# An antibody Fv against a Bacillus DUF6973 domain

The starting antibody covered the end of a target helix and the loop that follows it, a surface of aromatic and polar side chains. The target was a DUF6973 domain-containing protein from Bacillus.

Target sequence: MNMAKAYYPSSTHNGKGDAFRHSYWNALMCKSIGCSNAKIVADNHERYNPGPQKEHDMDYYNNQKGRDMYQWRVHNGWSVSPQAMADNLRQDIRNGLLKYISYQYDSNGSLWWTNQ

Starting Fv: VH: QVQLVQSGAEVVKPGASVKVSCKASGYTFTSYSIHWVRQAPGQGLEWIGSIGPAKGFTNYAQKFQGRATLTVDTSISTAYMELSRLRSDDTAVYYCTRSPVKRRQGLDVWGKGTTVTVSS VL: DIVMTQTPLSLSVTPGQPASISCKSSQSLLDSDGDNYLSWYLQKPGQSPQSLIYKASNRFSGVPDRFSGSGSGTDFTLKISRVEAEDVGVYYCGQNLEPPVTFGSGTKVEIK

Backbone model:
């Protein structure tokens, strides 16, 4: 979590820092235990942590994007170092490729692309 | 034995598109990414993008994002680069080159190049 | 993008004498696996580029041993111990650590 806080210091719960944290966690798991096992671990984490369905939808999406980024780097022969993957996910967030929850127009929150 | 054979020279008008092919032989096509690099007359090398032929994942230099499209047909071991909305400064020799994805040894084998001339 | 700065831009060498080309990157090319993702290429007149060196110091098969690469991090050197007529052309460094792949501007090597 230190890296997410350094990159997104003013991010709130369910904000862009959470998008980075979930995607990065999944990328690191792909590297250490393979993406199939990473998916199992991430999906179990969602099942054991009850909450609003839109928060689960966000997390499932961002978890998958982290695993997809890892596989993309492997299949193109790019580095899968922790820093390289973190830099990639920061770029993905800037480009609106992940999701977060904004409370700006809806006190219950709504899903937004990370470039919004 | 390892060869990347590119399609022939093209003369096209501004605003048109061009599609260059790169047929690979002598190696396991899906073990290497295909990269596209261009060279304008008297200039250095400029990377356009790459494609991982096993899964077809693409990368583009930002300058070419939205104009370049890279594809592969693994059944015939062929990669393609399409560049749209051509301008006179797209006149260049376009090279395909490969890189082993697992060993990460950079660009190791180059095609002979395809000259694309954009002329009104 | 990683900027590659190459010096000199041209080099005129007496046959049999050494040549040295410098390449500097705007950020470290050393990956966590311990390798530097810097390559050297030669483009002879009228030809496509050919690959000489990968991972800073490794020669591709068929490349003569008078070519050697060295360096780490941001500073890299290609040396030709004894320049021959066939070595004439433009030398490029390039990084393949991160997309976009980027190249130096080239060093033209000539025989005087």
């Amino acid at each position: 979590m230190n890296m997410a806080k350094a990159y997104y210091p003013s991010s709130t719960h369910n904000g862009k820092g959470d998008a980075f944290r979930h995607s990065y966690w999944n990328a690191l798991m792909c590297k250490s235990i393979g993406c199939s096992n990473a998916k199992i671990v991430a999906d179990n984490h969602e099942r054991y942590n009850p909450g609003p369905q839109k928060e689960h939808d966000m997390d499932y999406y961002n978890n998958q994007k982290g695993r997809d980024m890892y596989q993309w780097r492997v299949h193109n022969g790019w580095s899968v170092s922790p820093q390289a993957m973190a830099d990639n996910l920061r770029q993905d967030i800037r480009n609106g490729l992940l999701k977060y929850i904004s409370y700006q127009y809806d006190s219950n929150g709504s899903l937004w692309w990370t470039n919004q | 034995q390892v060869q990347l054979v590119q399609s022939g020279a093209e003369v096209v008008k501004p605003g048109a598109s061009v599609k260059v092919s790169c047929k690979a032989s002598g190696y396991t096509f899906t073990s290497y990414s295909i990269h596209w690099v261009r060279q304008a007359p008297g200039q250095g090398l400029e990377w356009i993008g790459s494609i991982g032929p096993a899964k077809g994942f693409t990368n583009y230099a930002q300058k070419f994002q939205g104009r370049a499209t890279l594809t592969v047909d693994t059944s015939i071991s062929t990669a393609y680069m399409e560049l749209s909305r051509l301008r006179s400064d797209d006149t260049a020799v376009y090279y395909c080159t490969r890189s082993p994805v697992k060993r990460r040894q950079g660009l190791d084998v180059w095609g002979k190049g395809t000259t694309v001339t954009v002329s009104s | 993008d990683i900027v590659m700065t190459q010096t000199p831009l041209s080099l005129s060498v007496t046959p049999g004498q050494p040549a040295s080309i410098s390449c500097k990157s705007s950020q470290s090319l050393l990956d966590s696996d311990g390798d530097n993702y810097l390559s050297w290429y030669l483009q002879k007149p009228g030809q496509s580029p050919q690959s000489l060196i990968y991972k800073a110091s490794n020669r591709f098969s068929g490349v003569p041993d008078r070519f050697s690469g060295s360096g780490s991090g941001t500073d890299f050197t290609l040396k030709i111990s004894r320049v021959e007529a066939e070595d004439v052309g433009v030398y490029y460094c390039g990084q393949n650590l991160e997309p976009p792949v980027t190249f130096g501007s080239g060093t033209k090597v000539e025989i005087k």

Residues are numbered sequentially along each chain, not by an antibody scheme. Every structure and change in binding described here was computed rather than measured.

## The CDR3 loops

The first mutant combined heavy-chain Ser99Lys/Val101Ile with light-chain Asn96Thr. Ser99 had no steady contact, Val101 lay against target His75 and Asn76, and Asn96 grazed target Trp78. According to the model, the edits increased binding, and the mutant became the working design.

Lys99 hydrogen-bonded to the backbone of target Gly77 and packed against Trp78, while Ile101 added a contact with Gly77. Thr96 still only grazed Trp78. The longer heavy-chain residues probably filled space beside the target loop, although no edit was tested alone.

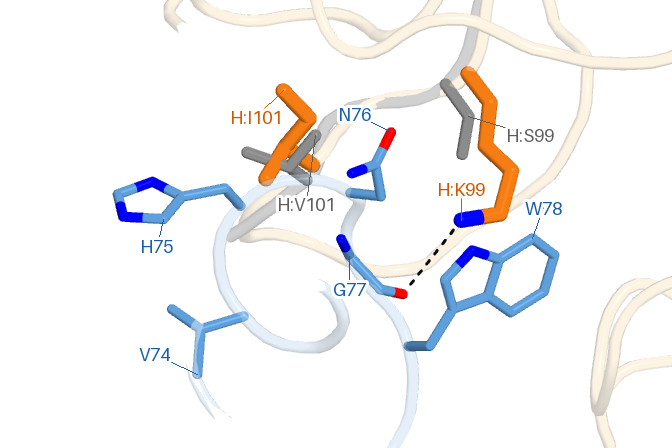
Heavy-chain Ser99Lys/Val101Ile near target His75 to Trp78, with old side chains gray, new ones orange and target residues blue. Each close-up shows one of several predicted models, with close polar atoms joined by dashes; a bond that most other predictions lack is treated as absent in the text.

Light-chain Leu97Tyr/Glu98Tyr replaced a leucine that brushed target Trp78 and a glutamate that formed a salt bridge with target Arg73. This form was predicted to perform better than the working design and took its place.

Both tyrosines reached a second target helix. Tyr97 packed on Ala84 and Asp87, hydrogen-bonded to Asp87 and made a backbone hydrogen bond to Arg73. Tyr98 lay across Asp87, Asn88 and Gln91 and hydrogen-bonded to Arg94. Heavy-chain Ser33 and Ser50 also gained hydrogen bonds, to target Asn76 and Trp72 respectively. The wider footprint apparently outweighed the lost salt bridge.

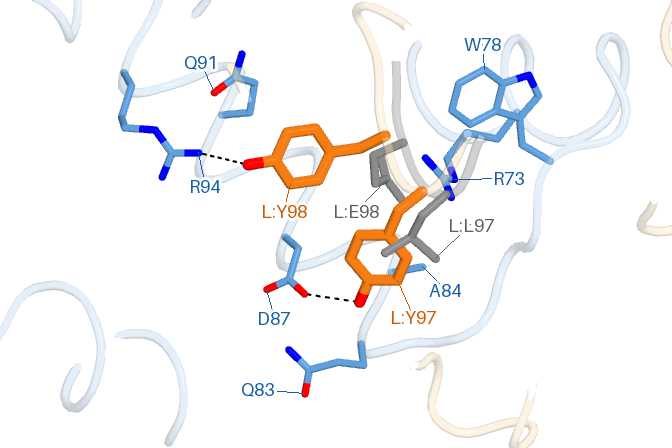
Light-chain Leu97Tyr/Glu98Tyr near target Arg73, Asp87 and Arg94, with the old binder laid onto the new pose.

## Around target Asn76 and Trp78

Heavy-chain Ile51Arg/Phe57Met came with light-chain Pro99Asp. Ile51 and Phe57 made backbone hydrogen bonds to target Asn76, Phe57 also covered Gln71, Trp72 and His75, and Pro99 rested against target Trp72 and Trp78. The model indicated a greatly weakened interface, and the edits were dropped.

No reliable pose emerged. Putting charges in place of nonpolar residues and removing an aromatic ring could each have been costly.

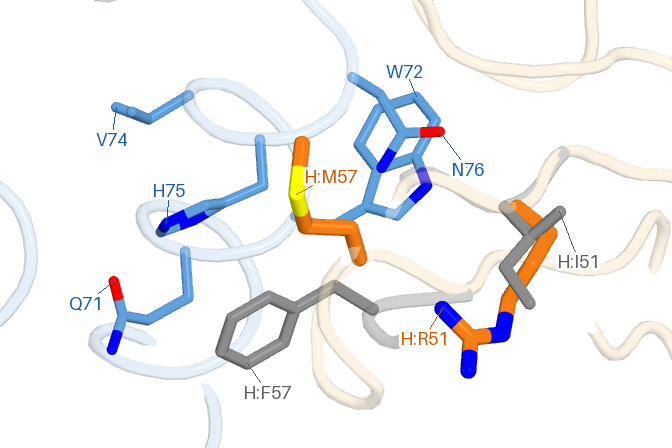
Heavy-chain Ile51Arg/Phe57Met laid onto the earlier pose, near target Trp72, His75 and Asn76.

Heavy-chain Arg104Lys altered a side chain lying against target Trp78 and Ser79. Carrying it, the binder was expected to attach far less firmly, so arginine stayed.

The model could not place the mutant with confidence. Since lysine retains the charge, arginine's reach or flat guanidinium group may have been what mattered.

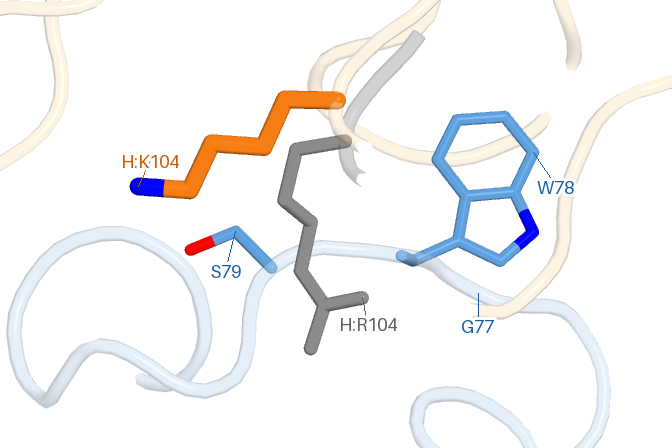
Heavy-chain Arg104Lys beside target Gly77, Trp78 and Ser79.

Heavy-chain Gly52Glu added a side chain where the backbone hydrogen-bonded to target Asn76. Predicted affinity was severely compromised, and glycine was retained.

The docking became uncertain. A backbone so close to the target probably left little room for glutamate.

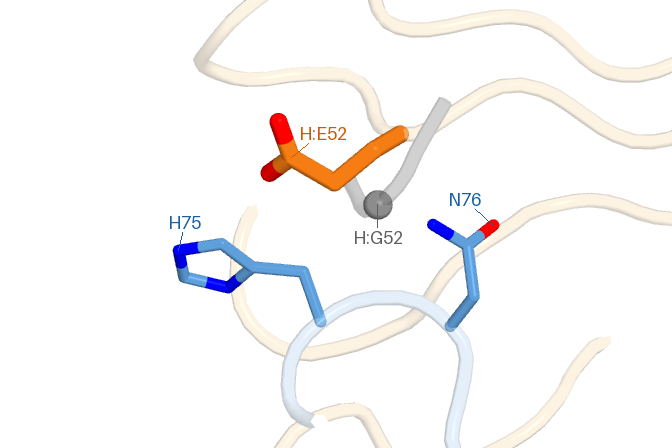
Heavy-chain Gly52Glu beside target His75 and Asn76.

Heavy-chain Ser33Phe replaced a serine that touched target Asn76 and hydrogen-bonded to its backbone. The computed effect on binding was strongly unfavorable, and the edit was discarded.

No dependable complex was found. Phenylalanine is much bulkier and cannot supply the hydroxyl's hydrogen bond.

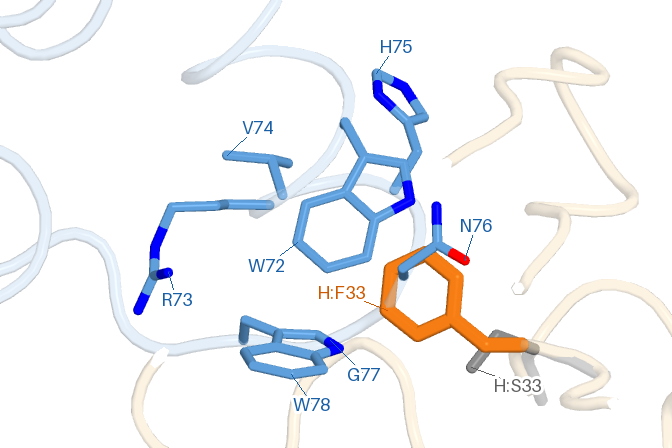
Heavy-chain Ser33Phe laid onto the earlier pose, near target Trp72 to Trp78.

Heavy-chain Ser33Gln put a polar amide at the same contact with target Asn76. In the model it decreased binding sharply, and serine remained.

Again there was no convincing pose. With both a polar and a nonpolar replacement faring badly, small size seemed to be important here.

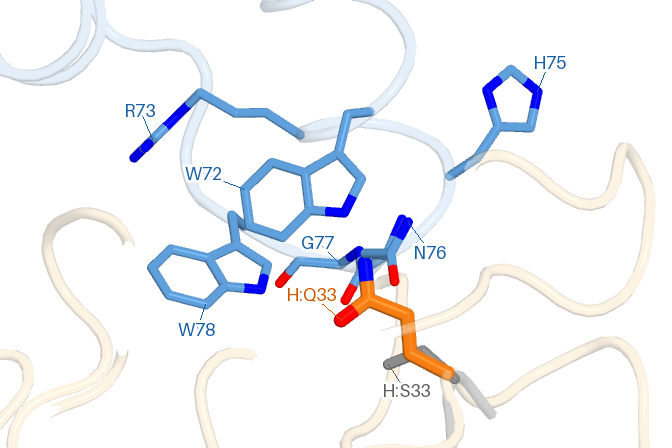
Heavy-chain Ser33Gln laid onto the earlier pose, near target Asn76, Gly77 and Trp78.

Light-chain Val101Ala shortened a side chain that packed on target Trp78. The alanine form was predicted to outperform the working design and was carried forward.

Ala101 scarcely reached Trp78. Heavy-chain Ile101 lost its contact with target Gly77, and heavy-chain Arg104 its contact with Trp78. These losses do not explain the gain, though relief of crowding is one possibility.

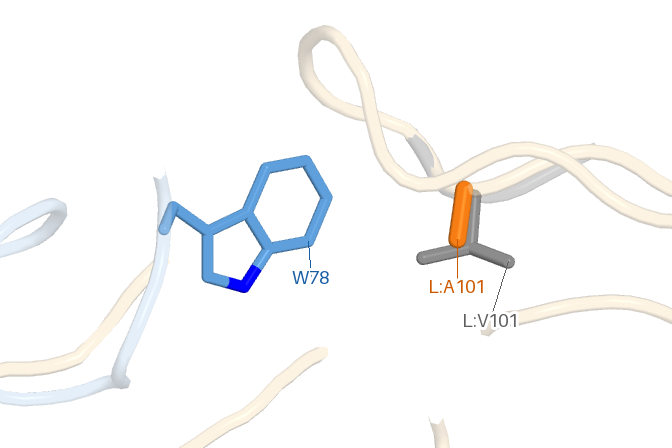
Light-chain Val101Ala beside target Trp78.

## CDR-L3, CDR-H2 and the two target helices

Heavy-chain Ile34Leu was joined to light-chain Tyr97Met/Tyr98Phe. Ile34 had no steady contact, whereas the tyrosines hydrogen-bonded to target Asp87 and Arg94. The modelled interface was much weaker, and the mutant was set aside.

Leu34 stayed clear of the target, Met97 merely brushed target Arg73 and Trp78, and Phe98 touched only Asp87. Losing most of the hold on the second helix was the likely cause, but the edits were not separated.

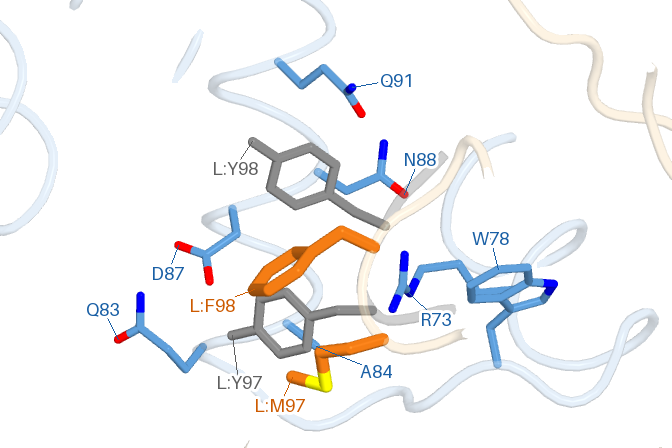
Light-chain Tyr97Met/Tyr98Phe near target Arg73, Trp78 and Asp87.

The next mutant paired heavy-chain Ser50Trp/Phe57Met with light-chain Tyr98His. Ser50 hydrogen-bonded to target Trp72 and Asn76, Phe57 packed on Gln71 and His75, and Tyr98 spanned Asp87 to Arg94. With these edits the binder was predicted to hold far less firmly, and none was kept.

No trustworthy pose resulted. Tryptophan may have crowded the serine's site, but the other edits also disturbed established contacts.

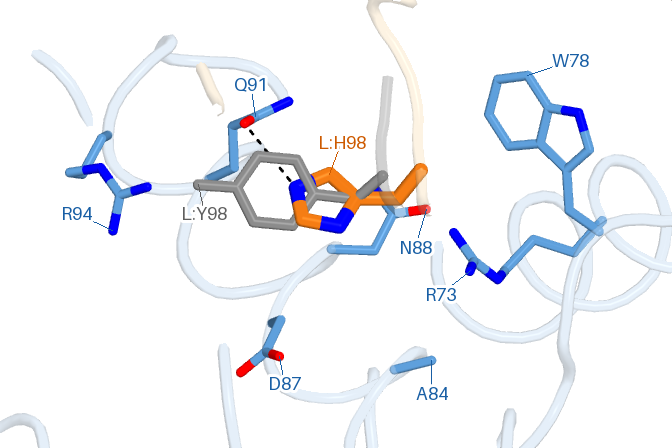
Light-chain Tyr98His near target Asp87, Asn88, Gln91 and Arg94.

Heavy-chain Phe57Pro accompanied light-chain Thr96Ile. Phe57 made a backbone hydrogen bond to target Asn76 besides its ring contacts, and Thr96 now packed on target Trp78. Expected affinity fell steeply, so the working design stood.

The binder had no well-defined placement. Proline lacks both the aromatic ring and a backbone NH and may have distorted the loop, although Ile96 could have contributed.

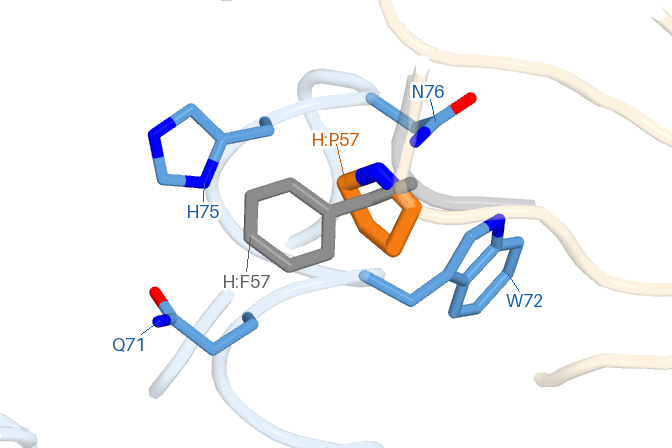
Heavy-chain Phe57Pro laid onto the earlier pose, near target Gln71, Trp72, His75 and Asn76.

Light-chain Tyr97Phe removed only the hydroxyl from the residue contacting target Arg73, Ala84 and Asp87. Its predicted effect on binding was highly unfavorable, and it was not adopted.

Phe97 now lay against target Ser79, forming a backbone-to-backbone hydrogen bond. Light-chain Asp1 lost its bond to target Gln91, light-chain Tyr98 left Asn88, and heavy-chain Arg104 left Ser79. Without its polar anchor, the ring appeared to favor a different arrangement.

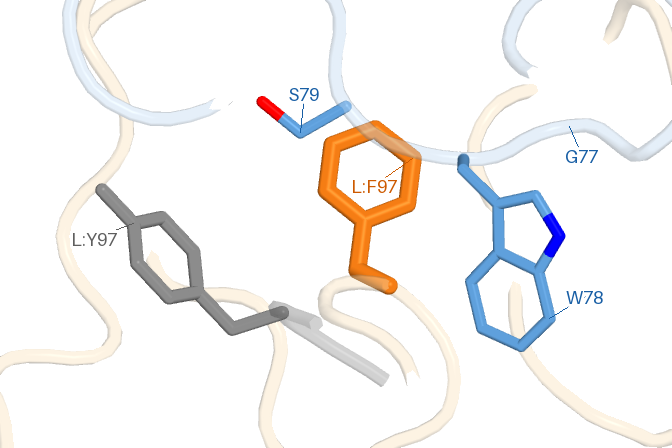
Light-chain Tyr97Phe near target Gly77 to Ser79, with the old binder laid onto the new pose.

Light-chain Tyr97Leu returned that same tyrosine, with its hydrogen bond to target Asp87, to the starting residue. According to the model, binding was about the same, and the working design kept tyrosine.

Leu97 preserved only the backbone bond to target Arg73. Light-chain Tyr98 traded target Asn88 and Gln91 for Ala84, and heavy-chain Arg104 gained contacts with Gly77 and Trp78. The hydroxyl was therefore dispensable, and phenylalanine's cost more likely came from the rearrangement. Tyr98 probably supplied much of the earlier gain from the two tyrosines.

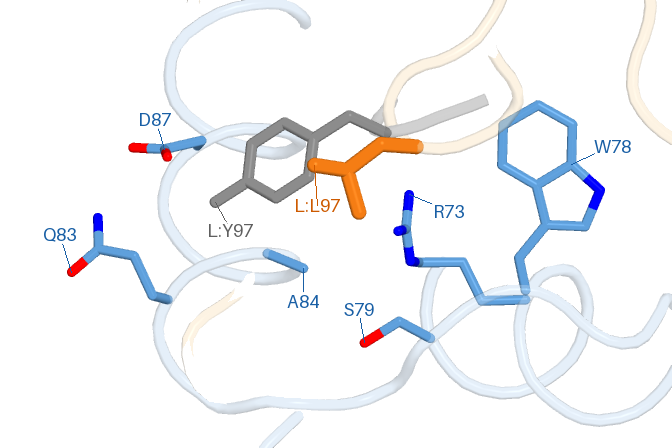
Light-chain Tyr97Leu near target Arg73, Ala84 and Asp87.

Heavy-chain Ser50Tyr/Phe57Leu was combined with light-chain Ala101Tyr. Ser50 bonded to target Trp72 and Asn76, Phe57 covered Gln71 and His75, and Ala101 grazed Trp78. This form was predicted to perform far worse than the working design and was rejected.

The model settled on no credible pose. Two large rings in place of small residues may have overfilled the interface, and the loss of Phe57 may have added to the cost.

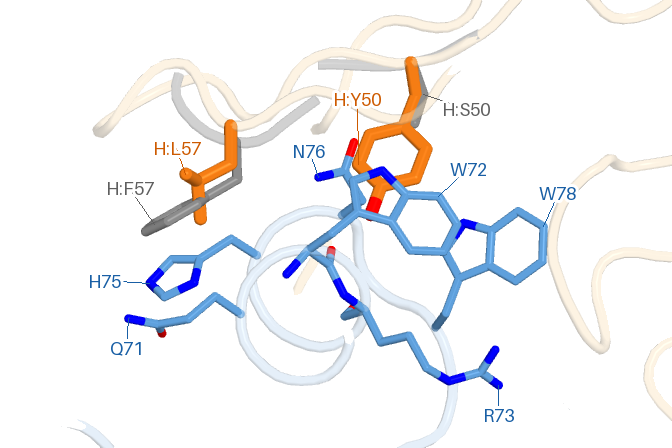
Heavy-chain Ser50Tyr/Phe57Leu laid onto the earlier pose, near target Trp72, His75 and Asn76.

## The whole interface

The best design carried heavy-chain Ser99Lys/Val101Ile and light-chain Asn96Thr/Leu97Tyr/Glu98Tyr/Val101Ala. It was predicted to bind far better than the starting Fv, with moderate confidence in the modelled interface.

Final Fv: VH: QVQLVQSGAEVVKPGASVKVSCKASGYTFTSYSIHWVRQAPGQGLEWIGSIGPAKGFTNYAQKFQGRATLTVDTSISTAYMELSRLRSDDTAVYYCTRKPIKRRQGLDVWGKGTTVTVSS VL: DIVMTQTPLSLSVTPGQPASISCKSSQSLLDSDGDNYLSWYLQKPGQSPQSLIYKASNRFSGVPDRFSGSGSGTDFTLKISRVEAEDVGVYYCGQTYYPPATFGSGTKVEIK

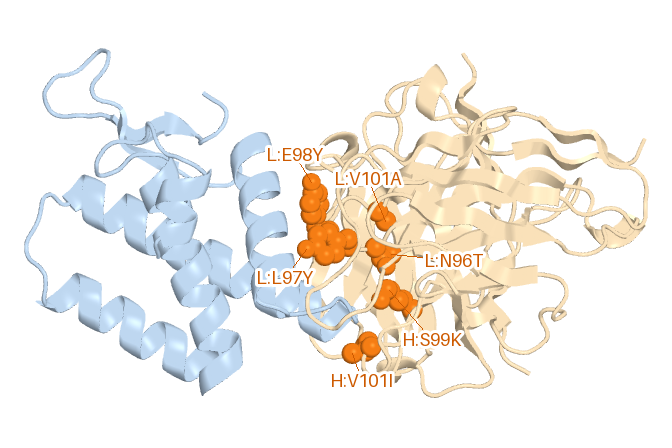
The final complex, with the target pale blue, the binder pale orange and side chains that differ from the start as orange spheres.

The predictions favored a close fit around target Asn76, with small residues at heavy-chain 33 and 52, and probably 50. Along the target's Gly77 to Ser79 loop they favored long basic side chains, heavy-chain Lys99 and especially Arg104, with a small alanine at light-chain 101. On the second helix they favored light-chain Tyr98 reaching target Arg94, beside tyrosine or leucine at 97.

Heavy-chain Phe57 against target His75 and light-chain Pro99 against the two target tryptophans also seemed worth keeping, though neither was changed alone. The predictions argued against added bulk near Asn76, lysine at heavy-chain 104 and phenylalanine at light-chain 97.